# Mutating a minibinder against a Sciaridae peptidylprolyl isomerase

The target is a peptidylprolyl isomerase from Sciaridae, or possibly one domain of it.

Target sequence: MKTVASICIVLAALSSIVNSQKLQITVEENIEDCQYRAQKGDTLYTYYTGTFENGEVFDSNVGKRPYTFRLGARQVIRGMEQGTLGMCEGEKRELIIPSELAYGENGAGDIIPPNTTLIFQVELVKIMRNDEL

Starting binder: DKMLDAALKMILEGAYHHIKNLEDEKDREKGRKVFERAKNAKTRIERIKTLIKLFEILKPVAKRVPSKPYIPQALEYLKAALKILEQ

Folding the sequences together gives this model.
């Protein structure tokens, strides 16, 4: 019992170390009969809450207008593009985005420090396909 | 200069996306009108000046994380380009 628990703790720690350098995606609310999955070129309407690793919220649009971006158009950080690809309408995901897929060593103004991992809870509320200028 | 024109086109296209994210419908309508002026501008200087006005309207969405391009950076680029062209 104790030896198995110790092994599980070490394996979890190793998994955390490896995953700290790449995007981690957890599907928190799945959609069983998905008609449309987000693909490059789609306009996505999202709600999100972004937190630092310590749980402090740095931004959220929950309760406000959905945040809109075109997937693949470099309108959002790379981790958000990778983490929303393939989402169904109504799906919720947690994204743990390493700084290399976020704002990197430069950060973002006075909001995101350099070399900072970002955690997003994301809900995809709508996909608009063939949205043209 | 072809490089400047390409950059202005990319900045204009990015601005359209940001207009949709403005909370107030009156600001969205104002943004759309200025966007059309920038799109239809006849000279580089006119386009740059109009894009600067547009990005001032977009400042409320500048703090949205996860957004790119970072709106203050685009505004700095436009102001620098204008200063060079007016020399």
């Amino acid at each position: 019992m104790k030896t198995v628990a110790s092994i599980c703790i070490v394996l979890a720690a190793l998994s955390s170390i490896v995953n700290s350098q790449k995007l981690q995606i957890t599907v928190e609310e799945n959609i069983e009969d998905c008609q449309y999955r987000a693909q490059k070129g789609d306009t996505l309407y999202t709600y999100y809450t972004g937190t630092f690793e310590n749980g402090e919220v740095f931004d959220s649009n929950v309760g406000k207008r959905p945040y809109t971006f075109r997937l693949g158009a470099r309108q959002v950080i790379r981790g958000m593009e990778q983490g929303t690809l393939g989402m169904c309408e109504g799906e919720k995901r947690e994204l743990i985005i390493p700084s290399e897929l976020a704002y990197g060593e430069n950060g973002a103004g006075d909001i995101i420090p350099p070399n900072t991992t970002l955690i997003f809870q994301v809900e995809l509320v709508k996909i608009m396909r063939n949205d043209e200028l | 200069d072809k490089m400047l024109d390409a950059a202005l086109k990319m900045i204009l296209e990015g601005a359209y996306h940001h207009i949709k994210n403005l909370e107030d419908e009156k600001d969205r309508e104002k943004g759309r009108k200025v966007f059309e002026r920038a799109k239809n501008a006849k000279t580089r200087i006119e386009r740059i000046k109009t894009l600067i006005k547009l990005f001032e309207i977009l400042k409320p969405v500048a703090k949205r994380v996860p957004s790119k391009p970072y709106i203050p950076q685009a505004l700095e680029y436009l102001k620098a380009a204008l200063k060079i062209l007016e020399q």

All structures and binding effects described here are computed predictions, not measurements.

## Mutant 1

With R64H and P69T, is predicted binding tightened or loosened?

Result: Greatly tightened, and this becomes the parent sequence. In the binder's loop, R64 salt-bridges target D59 but sits near positively charged target K64. H64 instead hydrogen-bonds to target Y48 and D59, plausibly easing repulsion. In helix 4, T69 adds packing on target Y103. Either mutation could be responsible.

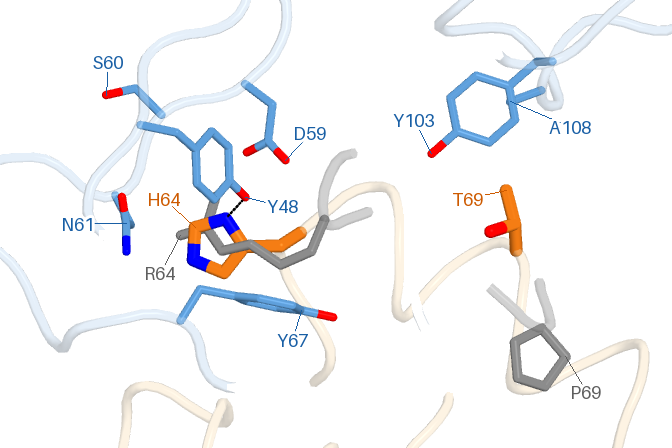
R64H and P69T (old side chains gray, new orange) near target Y48, D59 and Y103 (blue). Dashes in these pictures mark polar contacts in a single prediction; only those that persist from model to model count as bonds in the text.

## Mutant 2

Is V65L deleterious to binding?

Result: Yes, severely so in the prediction. The loop leucine still reaches target Y103, but its backbone hydrogen bond moves from target D59 to Y48 and the binder shifts. Leucine's shape may fit this site poorly.

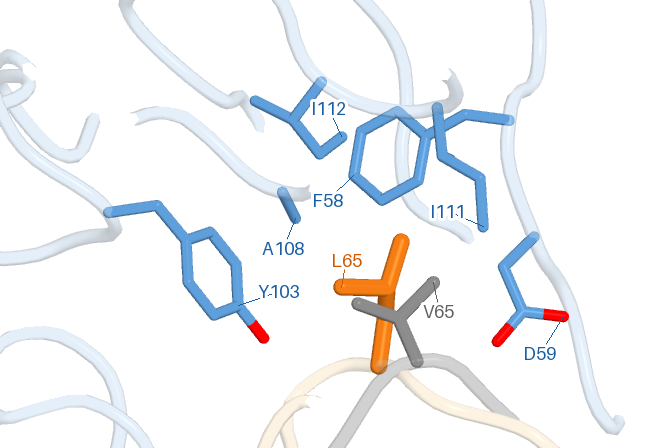
V65L among target F58, D59, Y103 and I112.

## Mutant 3

Does the K20A, H64M mutant outperform the parent sequence?

Result: No, it is predicted to underperform badly. In helix 1, A20 loses lysine's hydrogen bond to target Y45. In the loop, M64 retains packing on target Y67 but cannot replace histidine's hydrogen bonds to target Y48 and D59. Either loss may contribute.

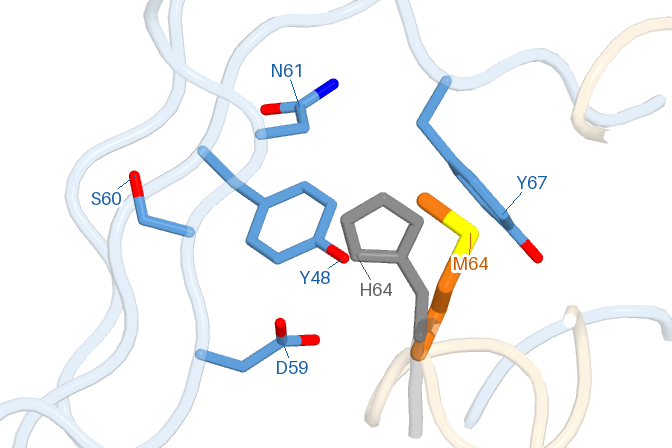
H64M beside target Y48, D59 and Y67.

## Mutant 4

Were the binder to carry G14I, how would it fare?

Result: Far worse than the parent sequence, as modelled. G14 in helix 1 only grazes target Q75, and isoleucine finds no stable partner. Neighbouring binder residues E13 and H17 change contacts, suggesting that the bulk disturbs how the helix sits.

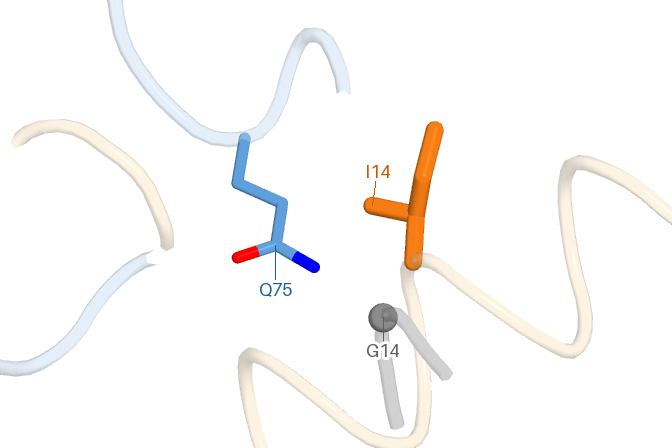
G14I near target Q75.

## Mutant 5

With V65H and T69L, is binding tightened or loosened?

Result: Greatly loosened, by prediction. Loop residue H65 adds a side-chain hydrogen bond to target D59, and L69 in helix 4 still meets target Y103. These contacts do not explain the decline, though binder H17 loses its hydrogen bond to target T68.

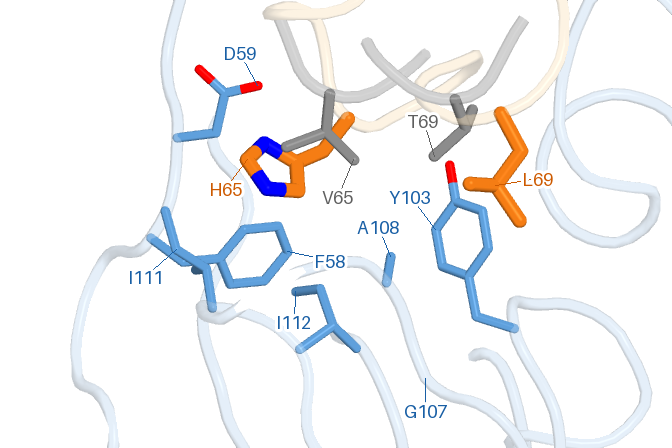
V65H and T69L near target F58, D59 and Y103.

## Mutant 6

Are L12M and V65P deleterious to binding?

Result: No, together they are computed to be about neutral, and the parent sequence stays. In helix 1, M12 lets go of target L133. Loop residue P65 keeps valine's packing partners and adds target F58 and I112, so a compact nonpolar ring seems tolerable.

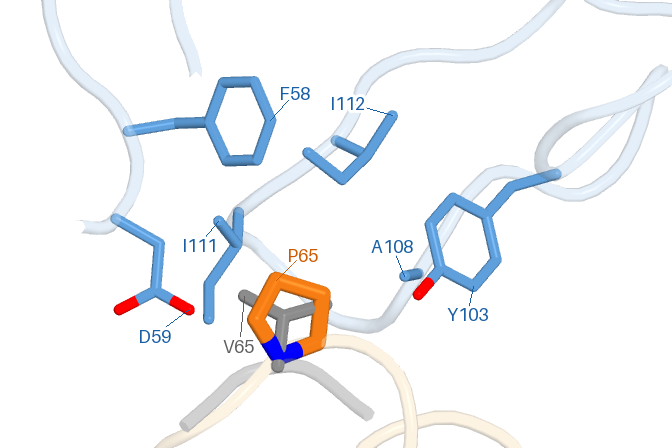
V65P among target F58, Y103, I111 and I112.

## Mutant 7

Does the E23P, R28E mutant outperform the parent sequence?

Result: No, it is expected to underperform. In helix 2, E28 turns a like-charge pairing with target R65 into a salt bridge, but loop residue P23 forfeits the bridge to target K64. That loss, or proline's rigidity, may outweigh the gain.

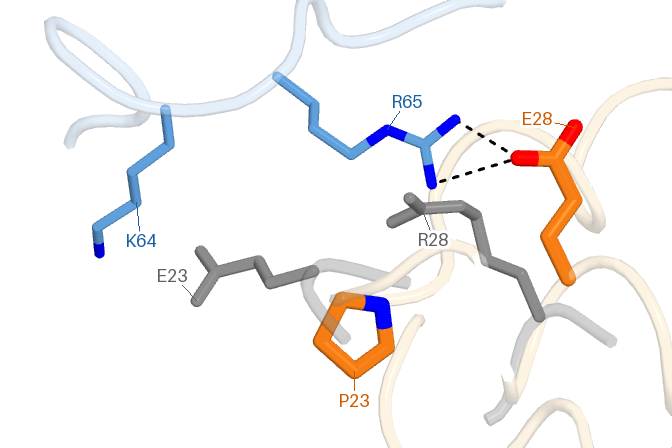
R28E and E23P beside target K64 and R65.

## Mutant 8

Were the binder to carry T69S, how would it fare?

Result: Worse than the parent sequence, according to the prediction. This helix 4 threonine rests against target Y103, which serine hardly reaches. The missing methyl group probably supplies useful packing against the aromatic ring.

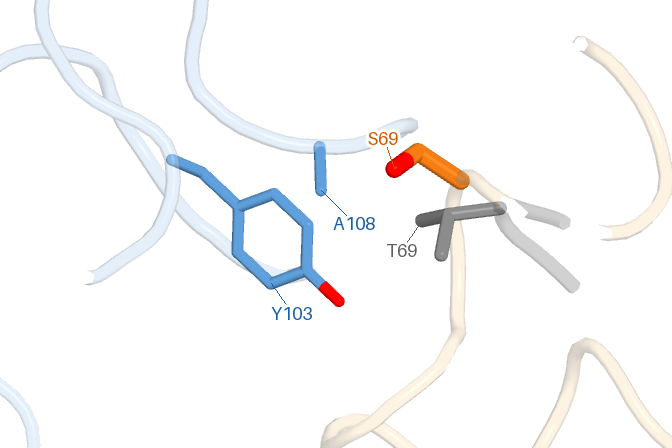
T69S near target Y103 and A108.

## Mutant 9

With E13D and E23R, is predicted binding tightened or loosened?

Result: Sharply loosened. In the parent sequence, E13 in helix 1 salt-bridges target R70, and loop residue E23 pairs with target K64. Reversing the latter charge could bring repulsion, but the mutant cannot be placed reliably, so its contacts are unknown.

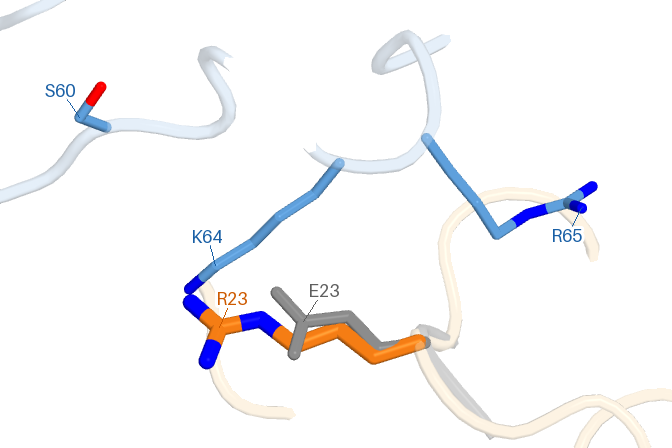
E23R, laid onto the parent's pose, near target K64 and R65.

## Mutant 10

Are G14F and S67H deleterious to binding?

Result: Yes, the prediction is strongly unfavorable. No dependable bound arrangement emerges. The mutations replace a loop serine that hydrogen-bonds to target Y67 and add bulk to helix 1 near target Q75. Crowding would fit the G14I outcome, but remains a guess.

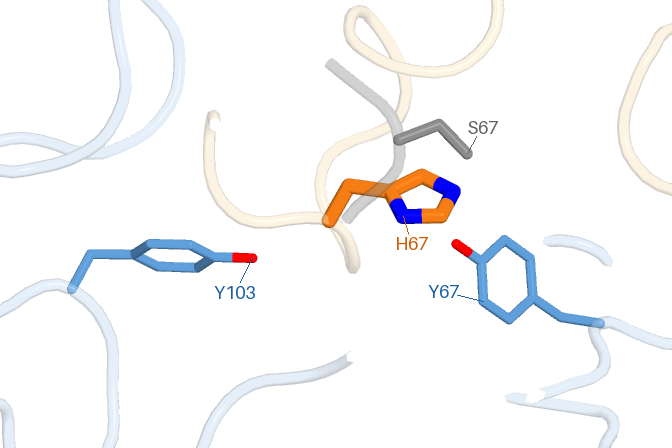
S67H, laid onto the parent's pose, near target Y67 and Y103.

## Mutant 11

Does the P66S, K68I mutant outperform the parent sequence?

Result: No, its computed binding is far poorer. S66 trades proline's packing on target Y67 for a hydrogen bond, while I68 in helix 4 settles against target I111. Losing proline may slacken the loop, although the mutations' effects cannot be separated.

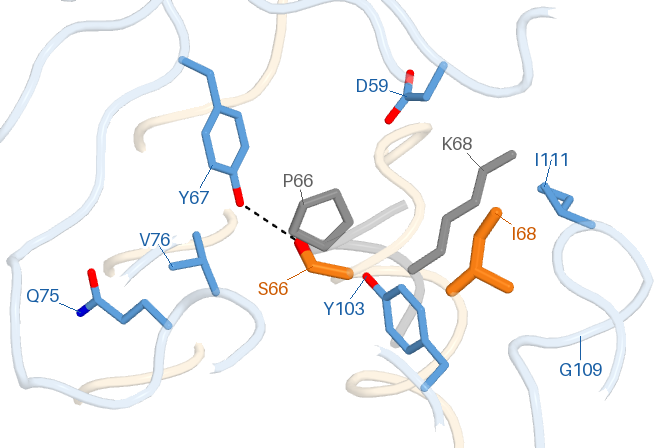
P66S and K68I near target Y67 and I111.

## Mutant 12

Were the binder to carry K20L, how would it fare?

Result: Better, as modelled, and this becomes the parent sequence. L20 in helix 1 keeps the backbone hydrogen bond to target R65 and drops lysine's bond to target Y45, which therefore seems dispensable. No new contact explains the improvement.

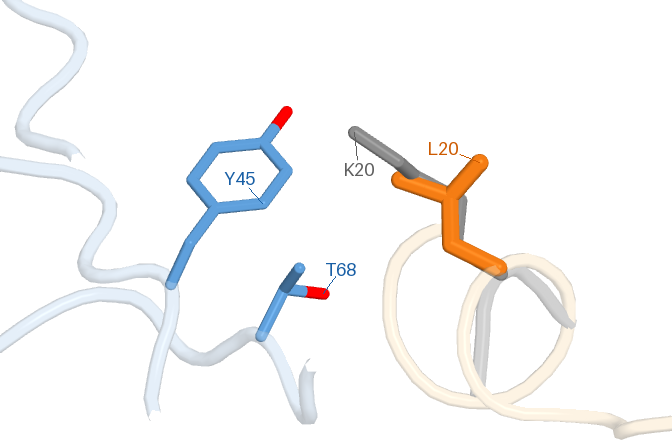
K20L near target Y45 and T68.

## Mutant 13

With L20Q and N21T, is binding tightened or loosened?

Result: Greatly loosened, in the prediction. In helix 1, Q20 preserves the backbone bond to target R65. T21 still touches target Y67 but loses asparagine's hydrogen bonds to the backbone and side chain of target T68, a plausible cause.

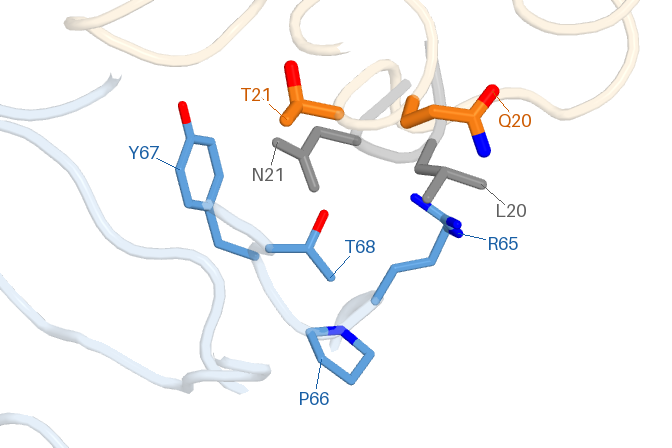
N21T and L20Q beside target R65, Y67 and T68.

## Mutant 14

Are V65D and K68R deleterious to binding?

Result: Yes, predicted binding falls steeply. R68 in helix 4 gains packing on target Y103, A108 and I112. However, loop residue D65 puts a negative charge among the target's aromatic rings and beside its D59, which may cost more than the added contacts return.

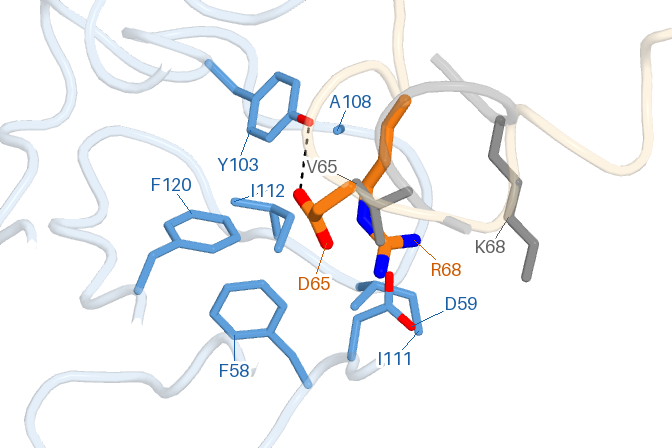
V65D and K68R among target F58, D59, Y103 and I111.

## Mutant 15

Does the V65E, P66K mutant outperform the parent sequence?

Result: No, it is predicted to fall far short. Charges replace nonpolar loop residues that lie against target F58, Y67, Y103 and I111. Burying them is probably costly, though the modelled placement is too uncertain to show new contacts.

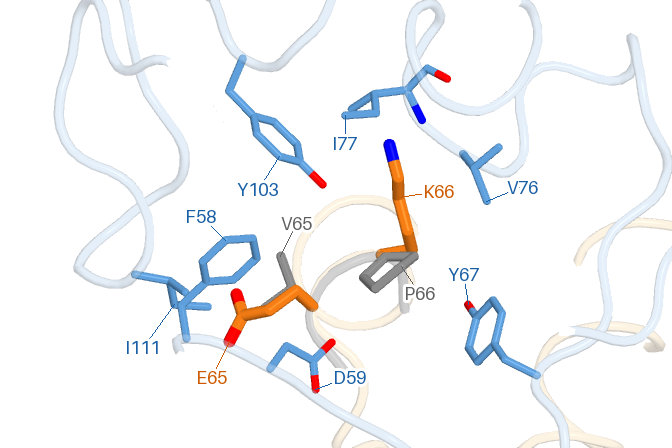
P66K and V65E, laid onto the parent's pose, near target F58, Y67 and Y103.

## Mutant 16

Were the binder to carry E13D and Y16K, how would it fare?

Result: Better than the parent sequence, by prediction, and both helix 1 mutations are kept. D13 retains the salt bridge to target R70 and adds a hydrogen bond to target Q75. K16 maintains contact with target L133, despite the like charge of target R70 nearby. Elsewhere, binder H64 loses its hydrogen bonds and packs against target Y48. Neither mutation can be credited alone, but the outcome points to E23R as mutant 9's likelier problem.

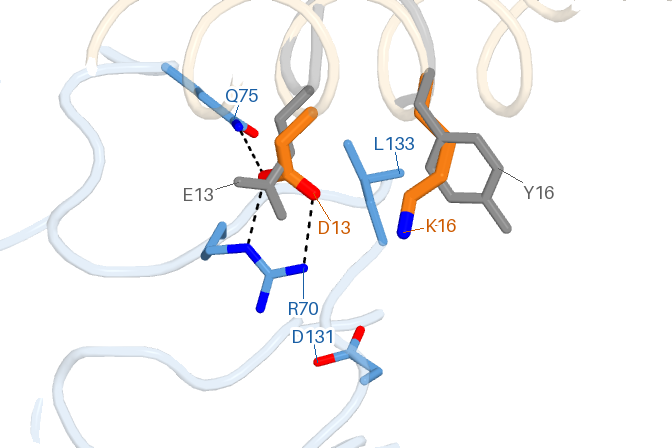
E13D and Y16K near target R70, Q75 and L133.

## What does this target want from a binder?

The best design carries E13D, Y16K, K20L, R64H and P69T, and is predicted to bind far better than the start, with a confidently modelled interface.

Final binder: DKMLDAALKMILDGAKHHILNLEDEKDREKGRKVFERAKNAKTRIERIKTLIKLFEILKPVAKHVPSKTYIPQALEYLKAALKILEQ

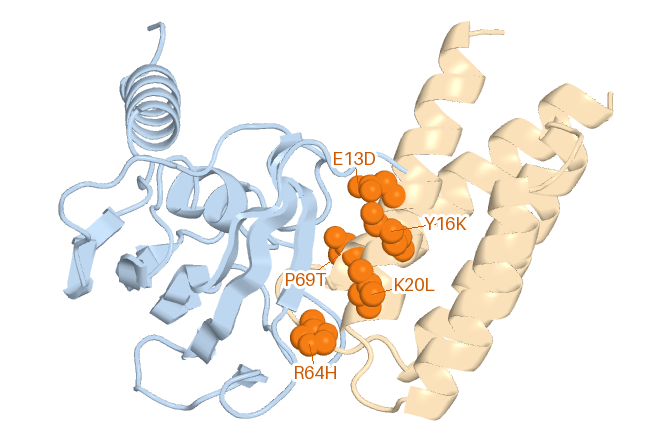
The final complex, with the target pale blue, the binder pale orange and the changed side chains as orange spheres.

The predictions favor two gripping regions. In the binder's loop, they favor histidine at 64 beside target Y48, a compact nonpolar residue at 65 against target F58 and I111, and proline at 66, finally nestled among target Y48, Y67, V76, M80 and F120. Just beyond, threonine at 69 suits target Y103.

Along binder helix 1, they favor an acid at 13 facing target R70, glycine at 14, leucine at 20, and H17 and N21 hydrogen-bonding to target T68. Binder E23 complements target K64 and R65.

They disfavor bulk at binder position 14, leucine at 65 and serine at 69. Paired mutations also suggest avoiding histidine or acids at 65, and the loss of binder N21, E23 or P66. An extra hydrogen bond or salt bridge does not by itself ensure better predicted binding.